# Substitutions in a nanobody against a SET domain-containing protein

The site on this SET domain-containing protein posed a mixed chemical problem. Its strands and loops placed acidic and basic side chains among exposed nonpolar ones, so a binder had to cover hydrophobic surface while accommodating charges of both signs.

Target sequence: MSFVDCSKVDVLKTEKKGMGAFANQAIQKDTLIEKGVMRRILCEGNKNPYLFTWSENRDVWAFASGCATFYNTSIQPNCKVVRDFENDIFEIYALSDIQKGEELTHKYKSLEWRECFKELHNEIQ

Starting nanobody: DVQLQASGGGSVQAGGSLRLSCVASQNLNLFEWFGWYRQVPGSQRERVALILDDLKVYAGSVEGRFTISRDNAKNSIYLQMNNLKPEDSAVYYCRALRDRGYWGQGTQVTVSS

The two are predicted to dock like this:
């Protein structure tokens, strides 16, 4: 099986100017939506909204394969990201039954403290 | 500094039950997630269950028969294994992810027909 699979996800333009990730089929609660690999990057990730924090202490950054960078944040998300820092892989699971066409969201780990997310964090409170 | 101590393995007849326990040396809230893995000789360890907050994920071969859970007050992770089958025989390991993956020592589960 491939290490990267984002076949259930479409990346589409949202009404709020950005892109988002959307289910292209129905997805059952607690099942795998997407899996992929992370590529670690030496940079100032604090200013780059497309990077994931990739360590417990926020000092490692990574770029995700597939569609993962296009999931928008929500304080009531329908997805959960499982991170494996040791093997540089991730999996994304459904927290609820998801209908075809529904936007896929998760809560960003860095939402409350990363510079590029300060306005976003305040807007969704 | 992280230590995981697994226990609860043993021998049981098919259809029986066992409960595995894993005690962490640190508060469970310091970890990203916990999992149970198993290994038969000559094979790679395979994940049978994972718990992250309310999310619980199972391998298809054990879904409906195994339940992962946690008790923060006891710094413990459990695997309840019901309706055991001979193919469930393996060495079982708990795993905790924080800055890296930490493994407990194995506990042998043997299911006889």
């Amino acid at each position: 099986m491939s290490f990267v699979d984002c076949s259930k996800v479409d990346v589409l333009k949202t009404e709020k100017k950005g892109m988002g990730a959307f289910a292209n089929q129905a997805i059952q609660k607690d099942t795998l939506i997407e899996k992929g690999v992370m590529r670690r990057i030496l940079c100032e990730g604090n200013k780059n909204p497309y990077l994931f924090t990739w360590s417990e202490n926020r000092d490692v950054w990574a770029f995700a394969s597939g569609c993962a960078t296009f999931y928008n944040t929500s304080i009531q998300p329908n997805c959960k990201v499982v991170r494996d820092f040791e093997n540089d892989i991730f999996e994304i699971y459904a927290l609820s039954d998801i209908q075809k066409g529904e936007e896929l969201t998760h809560k960003y780990k860095s939402l409350e403290w990363r510079e590029c997310f300060k306005e976003l964090h305040n807007e969704i409170q | 500094d992280v230590q995981l101590q697994a226990s609860g393995g043993g021998s049981v007849q098919a259809g029986g039950s066992l409960r595995l326990s894993c005690v962490a040396s640190q508060n469970l809230n310091l970890f990203e997630w916990f999992g149970w893995y198993r290994q038969v000789p000559g094979s790679q360890r395979e994940r049978v269950a994972l718990i992250l907050d309310d999310l619980k994920v199972y391998a298809g071969s054990v879904e409906g028969r195994f339940t992962i859970s946690r008790d923060n007050a006891k710094n413990s992770i459990y695997l309840q294994m019901n309706n055991l089958k001979p193919e469930d025989s393996a060495v079982y390991y708990c795993r905790a992810l924080r800055d890296r993956g930490y493994w407990g020592q194995g506990t042998q589960v043997t299911v006889s027909s």

All structures and binding effects described here were predicted by computation, and none was measured. Residues were numbered sequentially along each chain, without an antibody numbering scheme.

In the starting model, binder Trp33 and several nonpolar CDR2 residues covered target Lys80, Val82 and Tyr93, while CDR3 faced target Glu56, Asp84, Phe85 and Glu86. Each variant was made from and compared with the working design, the best obtained up to that point.

## Glutamate 32 to valine, leucine 52 to glycine and valine 57 to leucine

The modelled interface deteriorated sharply, and the starting design was kept. In CDR1, Glu32 had formed salt bridges with target Arg83 and Lys109. In CDR2, Leu52 had covered target Lys80 and Val82, and Val57 had rested on target Tyr93. The variant could not be placed reliably, and no single substitution could be blamed.

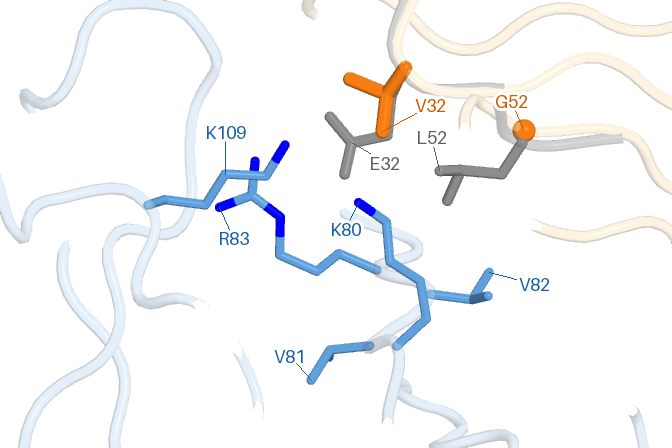
Glutamate 32 to valine and leucine 52 to glycine, overlaid on the earlier pose, with old side chains gray, new ones orange and target residues, including Lys80 and Arg83, blue. The close-ups each come from a single predicted structure, whose polar contacts are dashed; the text counts only contacts that most of the models share.

## Glutamate 32 to aspartate and leucine 55 to aspartate

This pair also caused a large deterioration, leaving no dependable binding orientation. Aspartate shortened the reach toward target Arg83 and Lys109, and put a charge where CDR2 Leu55 had lain against target Lys80 and Tyr93. Loss of that nonpolar cover may have contributed.

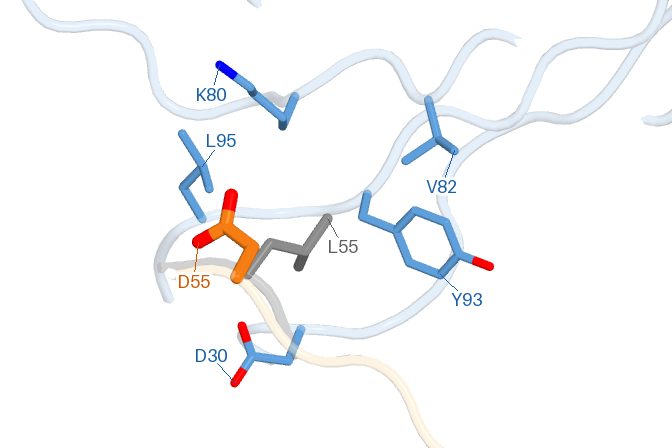
Leucine 55 to aspartate, overlaid on the earlier pose near target Asp30, Lys80 and Tyr93.

## Glutamate 32 to proline, lysine 56 to arginine and arginine 95 to lysine

With these substitutions, the modelled interface deteriorated. Pro32 touched target Glu56 but could form no salt bridges, and CDR2 position 56 still only grazed target Asp30. In CDR3, Arg95 had bridged target Asp84 and Glu86, whereas lysine reached Glu86 alone. Binder Arg98 and Gly101 also lost polar contacts, suggesting a cumulative cost.

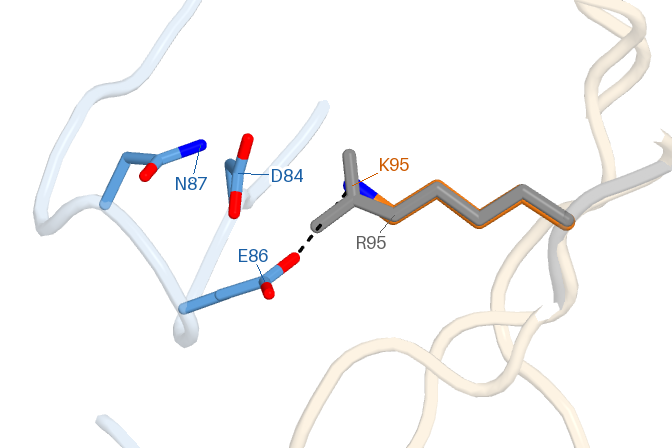
Arginine 95 to lysine beside target Asp84, Glu86 and Asn87.

## Leucine 50 to alanine

This single CDR2 substitution made the modelled interface deteriorate severely. Leu50 had sat against target Val82, and with alanine the binder's placement became uncertain. The larger side chain may have been needed to fill space there or to support neighbouring binder residues.

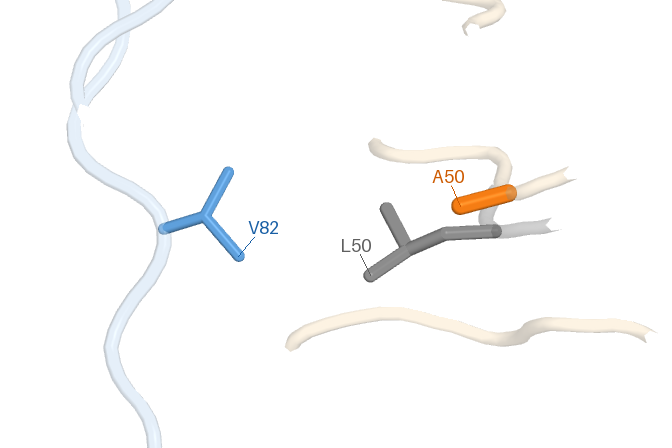
Leucine 50 to alanine beside target Val82.

## Leucine 52 to isoleucine and arginine 98 to isoleucine

A large deterioration followed, and no reliable complex emerged. Isoleucine altered the branching of the side chain that had covered target Lys80 and Val82, and removed the CDR3 charge that had paired with target Glu56. The two effects could not be separated.

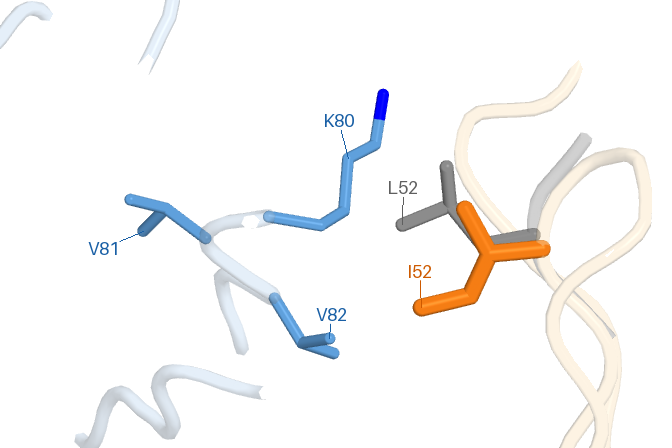
Leucine 52 to isoleucine near target Lys80, Val81 and Val82.

## Leucine 30 to glutamate and leucine 97 to asparagine

The modelled interface improved, and this variant became the working design. CDR3 position 97 exchanged packing against target Asp84 and Phe85 for a hydrogen bond to the backbone of target Arg83, a suitable partner for an amide. CDR1 position 30, formerly brushing target Glu56, made no persistent contact. Framework Trp103 gained a hydrogen bond to target Glu86. The new bonds may have outweighed the loss of salt bridges from binder Glu32 and Arg98 to target Lys109 and Glu56, respectively.

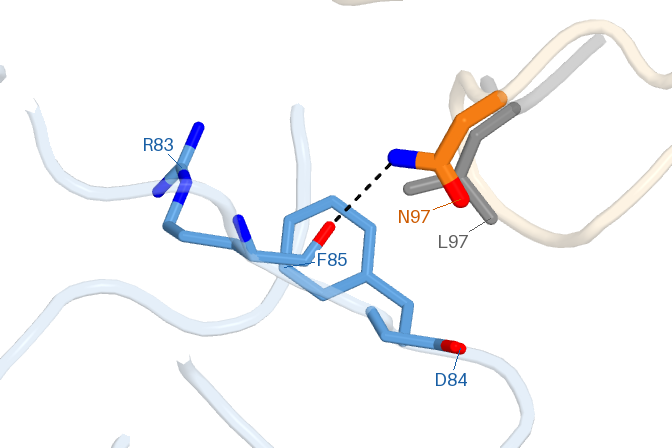
Leucine 97 to asparagine beside target Arg83, Asp84 and Phe85.

## Glutamate 32 to glycine

Glycine left the modelled interface about as good as before and was not adopted. Glu32 had lain against target Arg83 and formed a salt bridge with it, whereas glycine made no lasting contact. That ion pair apparently contributed little net benefit.

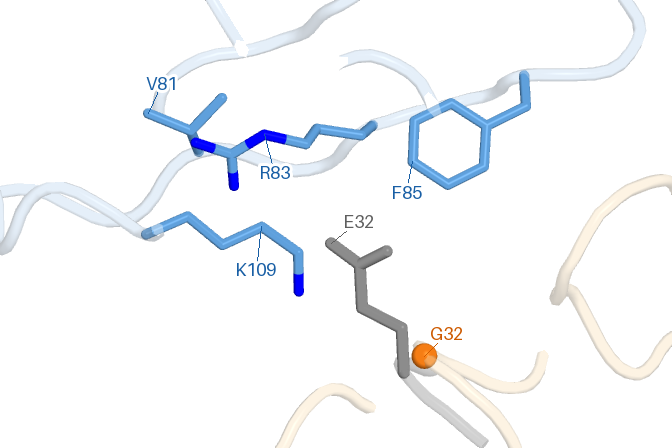
Glutamate 32 to glycine near target Arg83, Phe85 and Lys109.

## Glutamate 30 to leucine, leucine 52 to aspartate and asparagine 97 to methionine

No appreciable change resulted, so the working design stood. Binder Asp52 and Asp54 formed salt bridges with target Lys80 as binder Asp53 lost its own. Met97 traded the backbone hydrogen bond for packing against target Asp84 and Phe85, and position 30 remained disengaged. Gains and losses appeared to balance.

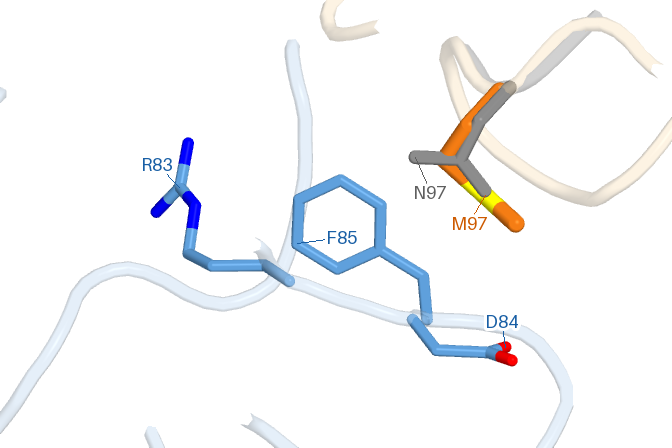
Asparagine 97 to methionine beside target Arg83, Asp84 and Phe85.

## Leucine 55 to valine and glycine 101 to valine

The two valines made the modelled interface deteriorate markedly. Leu55 had reached target Asp30, Lys80 and Tyr93, but the shorter valine met target Asp30 and Leu95. In CDR3, Val101 added contact with target Phe85 and Glu86, while binder Trp33 lost contact with target Asp84. Uncovering the strands or crowding the loop could each have been responsible.

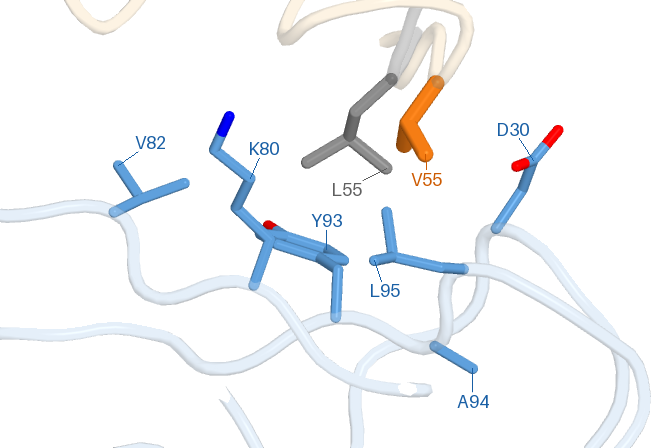
Leucine 55 to valine among target Asp30, Lys80, Tyr93 and Leu95.

## Leucine 52 to glutamate

The modelled interface held level, and the substitution was not retained. Glutamate gave up leucine's contact with target Val82 but still lay along target Lys80, forming salt bridges with it and with target Lys109. Charge pairing plausibly just offset the lost packing and the cost of desolvation.

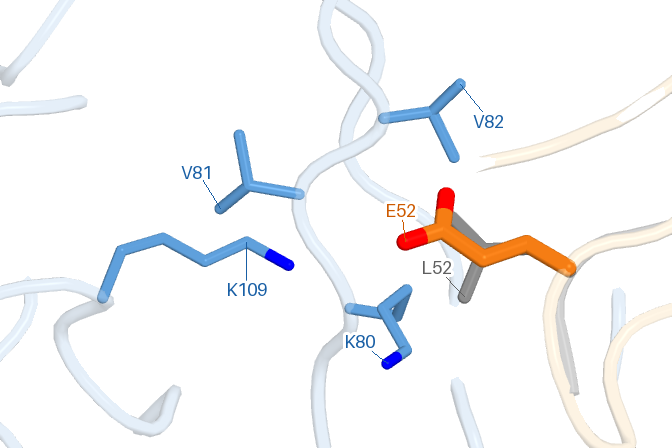
Leucine 52 to glutamate near target Lys80, Val82 and Lys109.

## Aspartate 99 to tyrosine

This CDR3 substitution improved the modelled interface and was carried forward. Aspartate had scarcely reached target Glu56 and Phe85. Tyrosine hydrogen-bonded to target Thr53 and Arg83 and nestled against target Trp54, Ser55, Glu56, Arg83 and Phe85. Binder Arg98 also recovered its salt bridge with target Glu56. The gain probably came from filling the space between target loops with a ring while removing a negative charge near a glutamate.

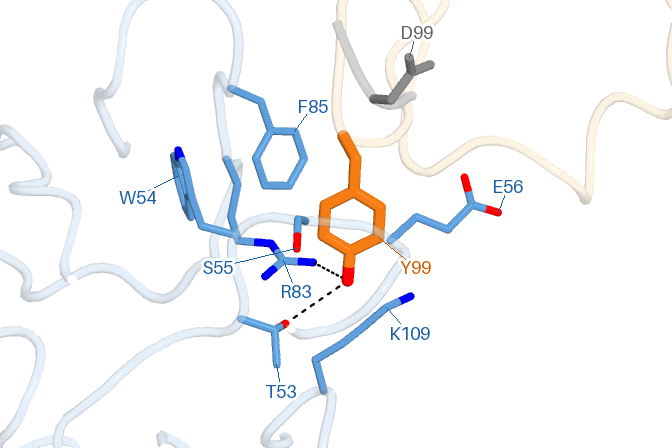
Aspartate 99 to tyrosine among target Thr53, Trp54, Glu56, Arg83 and Phe85.

## Leucine 55 to phenylalanine and tyrosine 99 to aspartate

Here the modelled interface deteriorated. Phe55 kept contact with target Lys80 and Tyr93 and exchanged target Asp30 for Leu95, but Asp99 merely brushed target Phe85. Binder Asp53, Arg95 and Arg98 each lost a salt bridge. Removal of the tyrosine was the likelier cause, although a cost from phenylalanine was not excluded.

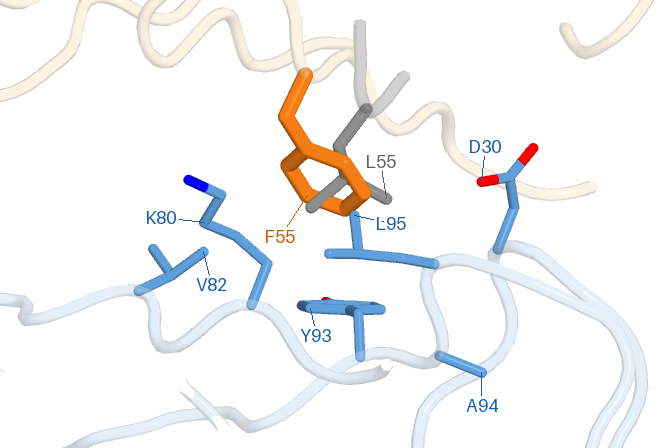
Leucine 55 to phenylalanine among target Asp30, Lys80, Tyr93 and Leu95.

## Leucine 52 to aspartate, asparagine 97 to leucine and tyrosine 99 to aspartate

This combination likewise brought a deterioration. Asp52 left target Val82 and paired with target Lys80, while Leu97 replaced the backbone hydrogen bond with packing against target Asp84 and Phe85. Neither seemed to compensate for the loop contacts that disappeared with Tyr99.

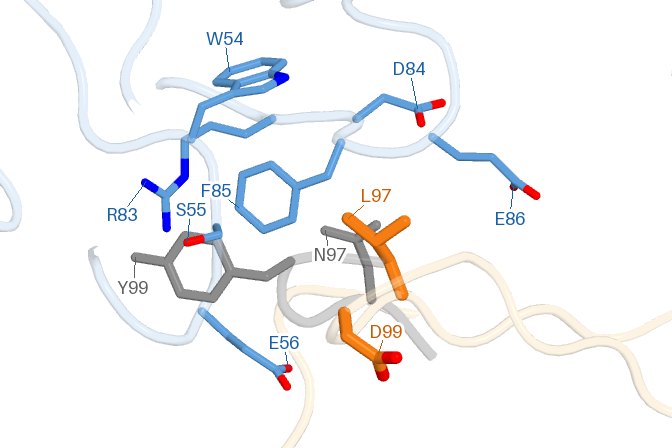
Tyrosine 99 to aspartate and asparagine 97 to leucine near target Trp54, Glu56, Asp84 and Phe85.

## Leucine 52 to valine, aspartate 53 to glycine and asparagine 97 to methionine

The modelled interface neither improved nor deteriorated appreciably, and the working design was kept. Val52 touched target Lys80 but no longer Val82, and Gly53 gave up the CDR2 salt bridge to that lysine. Met97 lay against target Asp84 and Phe85, perhaps offsetting these losses and those of hydrogen bonds to target Arg83 and Glu86.

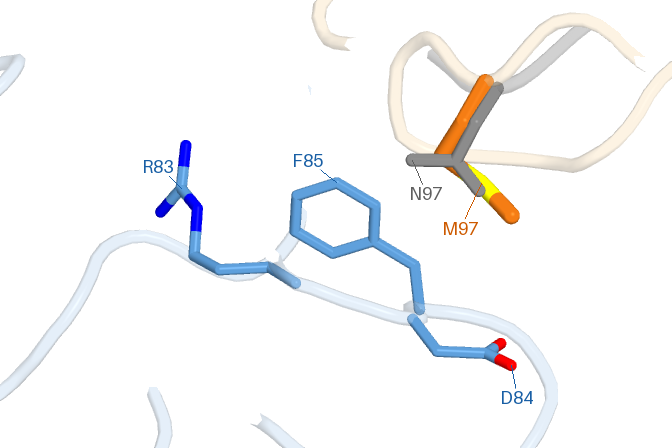
Asparagine 97 to methionine next to target Arg83, Asp84 and Phe85.

## Leucine 52 to valine, asparagine 97 to methionine and glycine 101 to alanine

Together these substitutions improved the modelled interface, and all entered the working design. Val52 and Met97 made the same contacts as in the preceding variant, and Ala101 rested on target Glu86, which glycine had hardly reached. Binder Leu50 loosened its contact with target Val82. This variant differed from the preceding one only in keeping Asp53 and adding Ala101, so the salt bridge, the methyl group or both probably supplied the advantage.

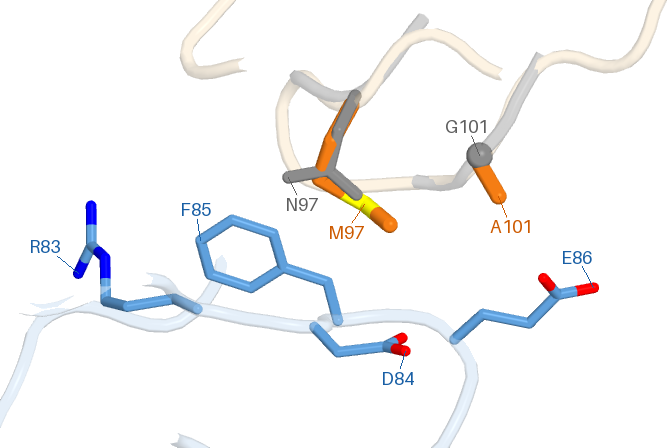
Asparagine 97 to methionine and glycine 101 to alanine beside target Asp84, Phe85 and Glu86.

## Arginine 95 to lysine, tyrosine 99 to aspartate and alanine 101 to proline

The modelled interface deteriorated in this variant. Lys95 again held target Glu86 but lost Asp84, and Asp99 replaced the aromatic contacts with a negative charge close to target Glu56. Pro101 preserved contact with target Glu86. Poorer charge matching and loss of the ring were plausible causes.

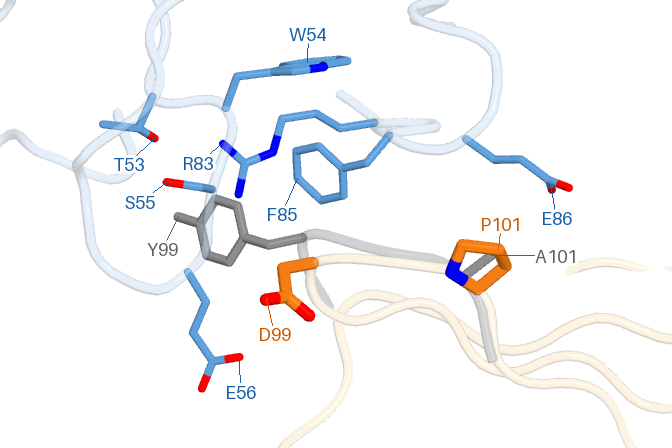
Tyrosine 99 to aspartate and alanine 101 to proline near target Thr53, Glu56, Phe85 and Glu86.

## Leucine 50 to lysine and tyrosine 99 to phenylalanine

A steep deterioration resulted, and neither substitution was kept. Leu50 had only grazed target Val82, whereas lysine formed a salt bridge with target Glu91. However, framework Arg47 lost its hydrogen bond to target Tyr93, and binder Leu55 lost contact with target Lys80. Phe99 retained the ring packing without the hydrogen bond to target Thr53. A disruptive charge at position 50, the missing hydroxyl or both may have been responsible.

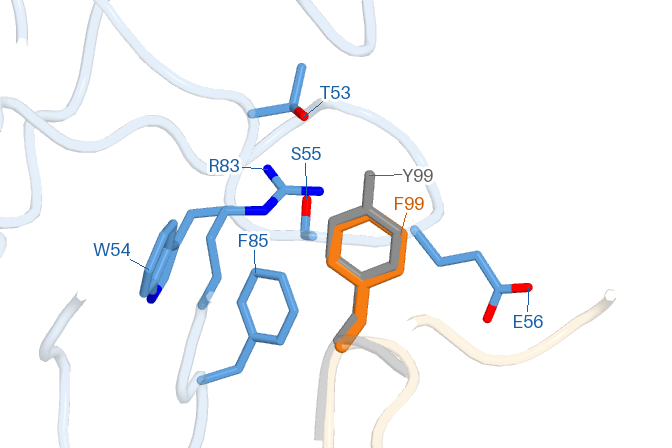
Tyrosine 99 to phenylalanine among target Thr53, Trp54, Glu56 and Phe85.

## The resulting design and the preferences of the site

The best design carried leucine 30 to glutamate, leucine 52 to valine, leucine 97 to methionine, aspartate 99 to tyrosine and glycine 101 to alanine. Its modelled interface was confidently predicted and greatly improved over the start.

Final sequence: DVQLQASGGGSVQAGGSLRLSCVASQNLNEFEWFGWYRQVPGSQRERVALIVDDLKVYAGSVEGRFTISRDNAKNSIYLQMNNLKPEDSAVYYCRAMRYRAYWGQGTQVTVSS

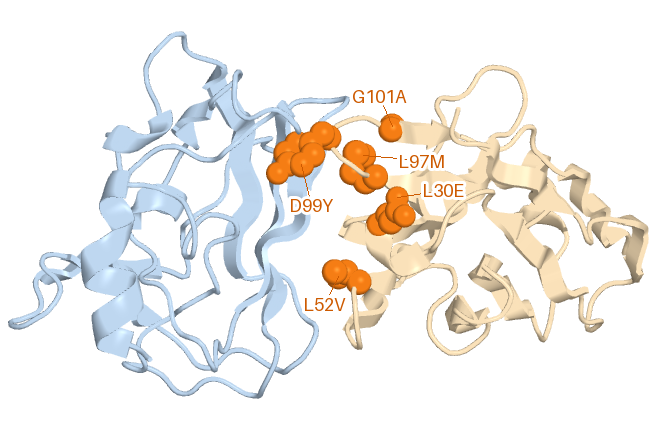
The whole final complex, with the target pale blue, the binder pale orange and side chains differing from the start as orange spheres.

In CDR3, the predictions most clearly favored tyrosine at position 99, with its ring against target Trp54 to Glu56 and Phe85 and its hydroxyl toward target Thr53. Evidence from combined substitutions also favored Arg95 spanning target Asp84 and Glu86, methionine or asparagine at position 97, and a small alanine at position 101.

Over the target's strands, the predictions favored keeping binder Leu50 and, less directly, Leu55. Binder Trp33, Arg47 and Val57 completed the contacts with target Val82, Glu91 and Tyr93, although none was tested alone. Position 32 tolerated glycine, and position 52 accommodated valine or an acid facing target Lys80.

The predictions disfavored alanine at position 50 and aspartate at position 99, along with combinations that shortened Leu55 or put lysine at position 50 or 95. Despite the site's many charges, additional salt bridges did not reliably improve predicted binding.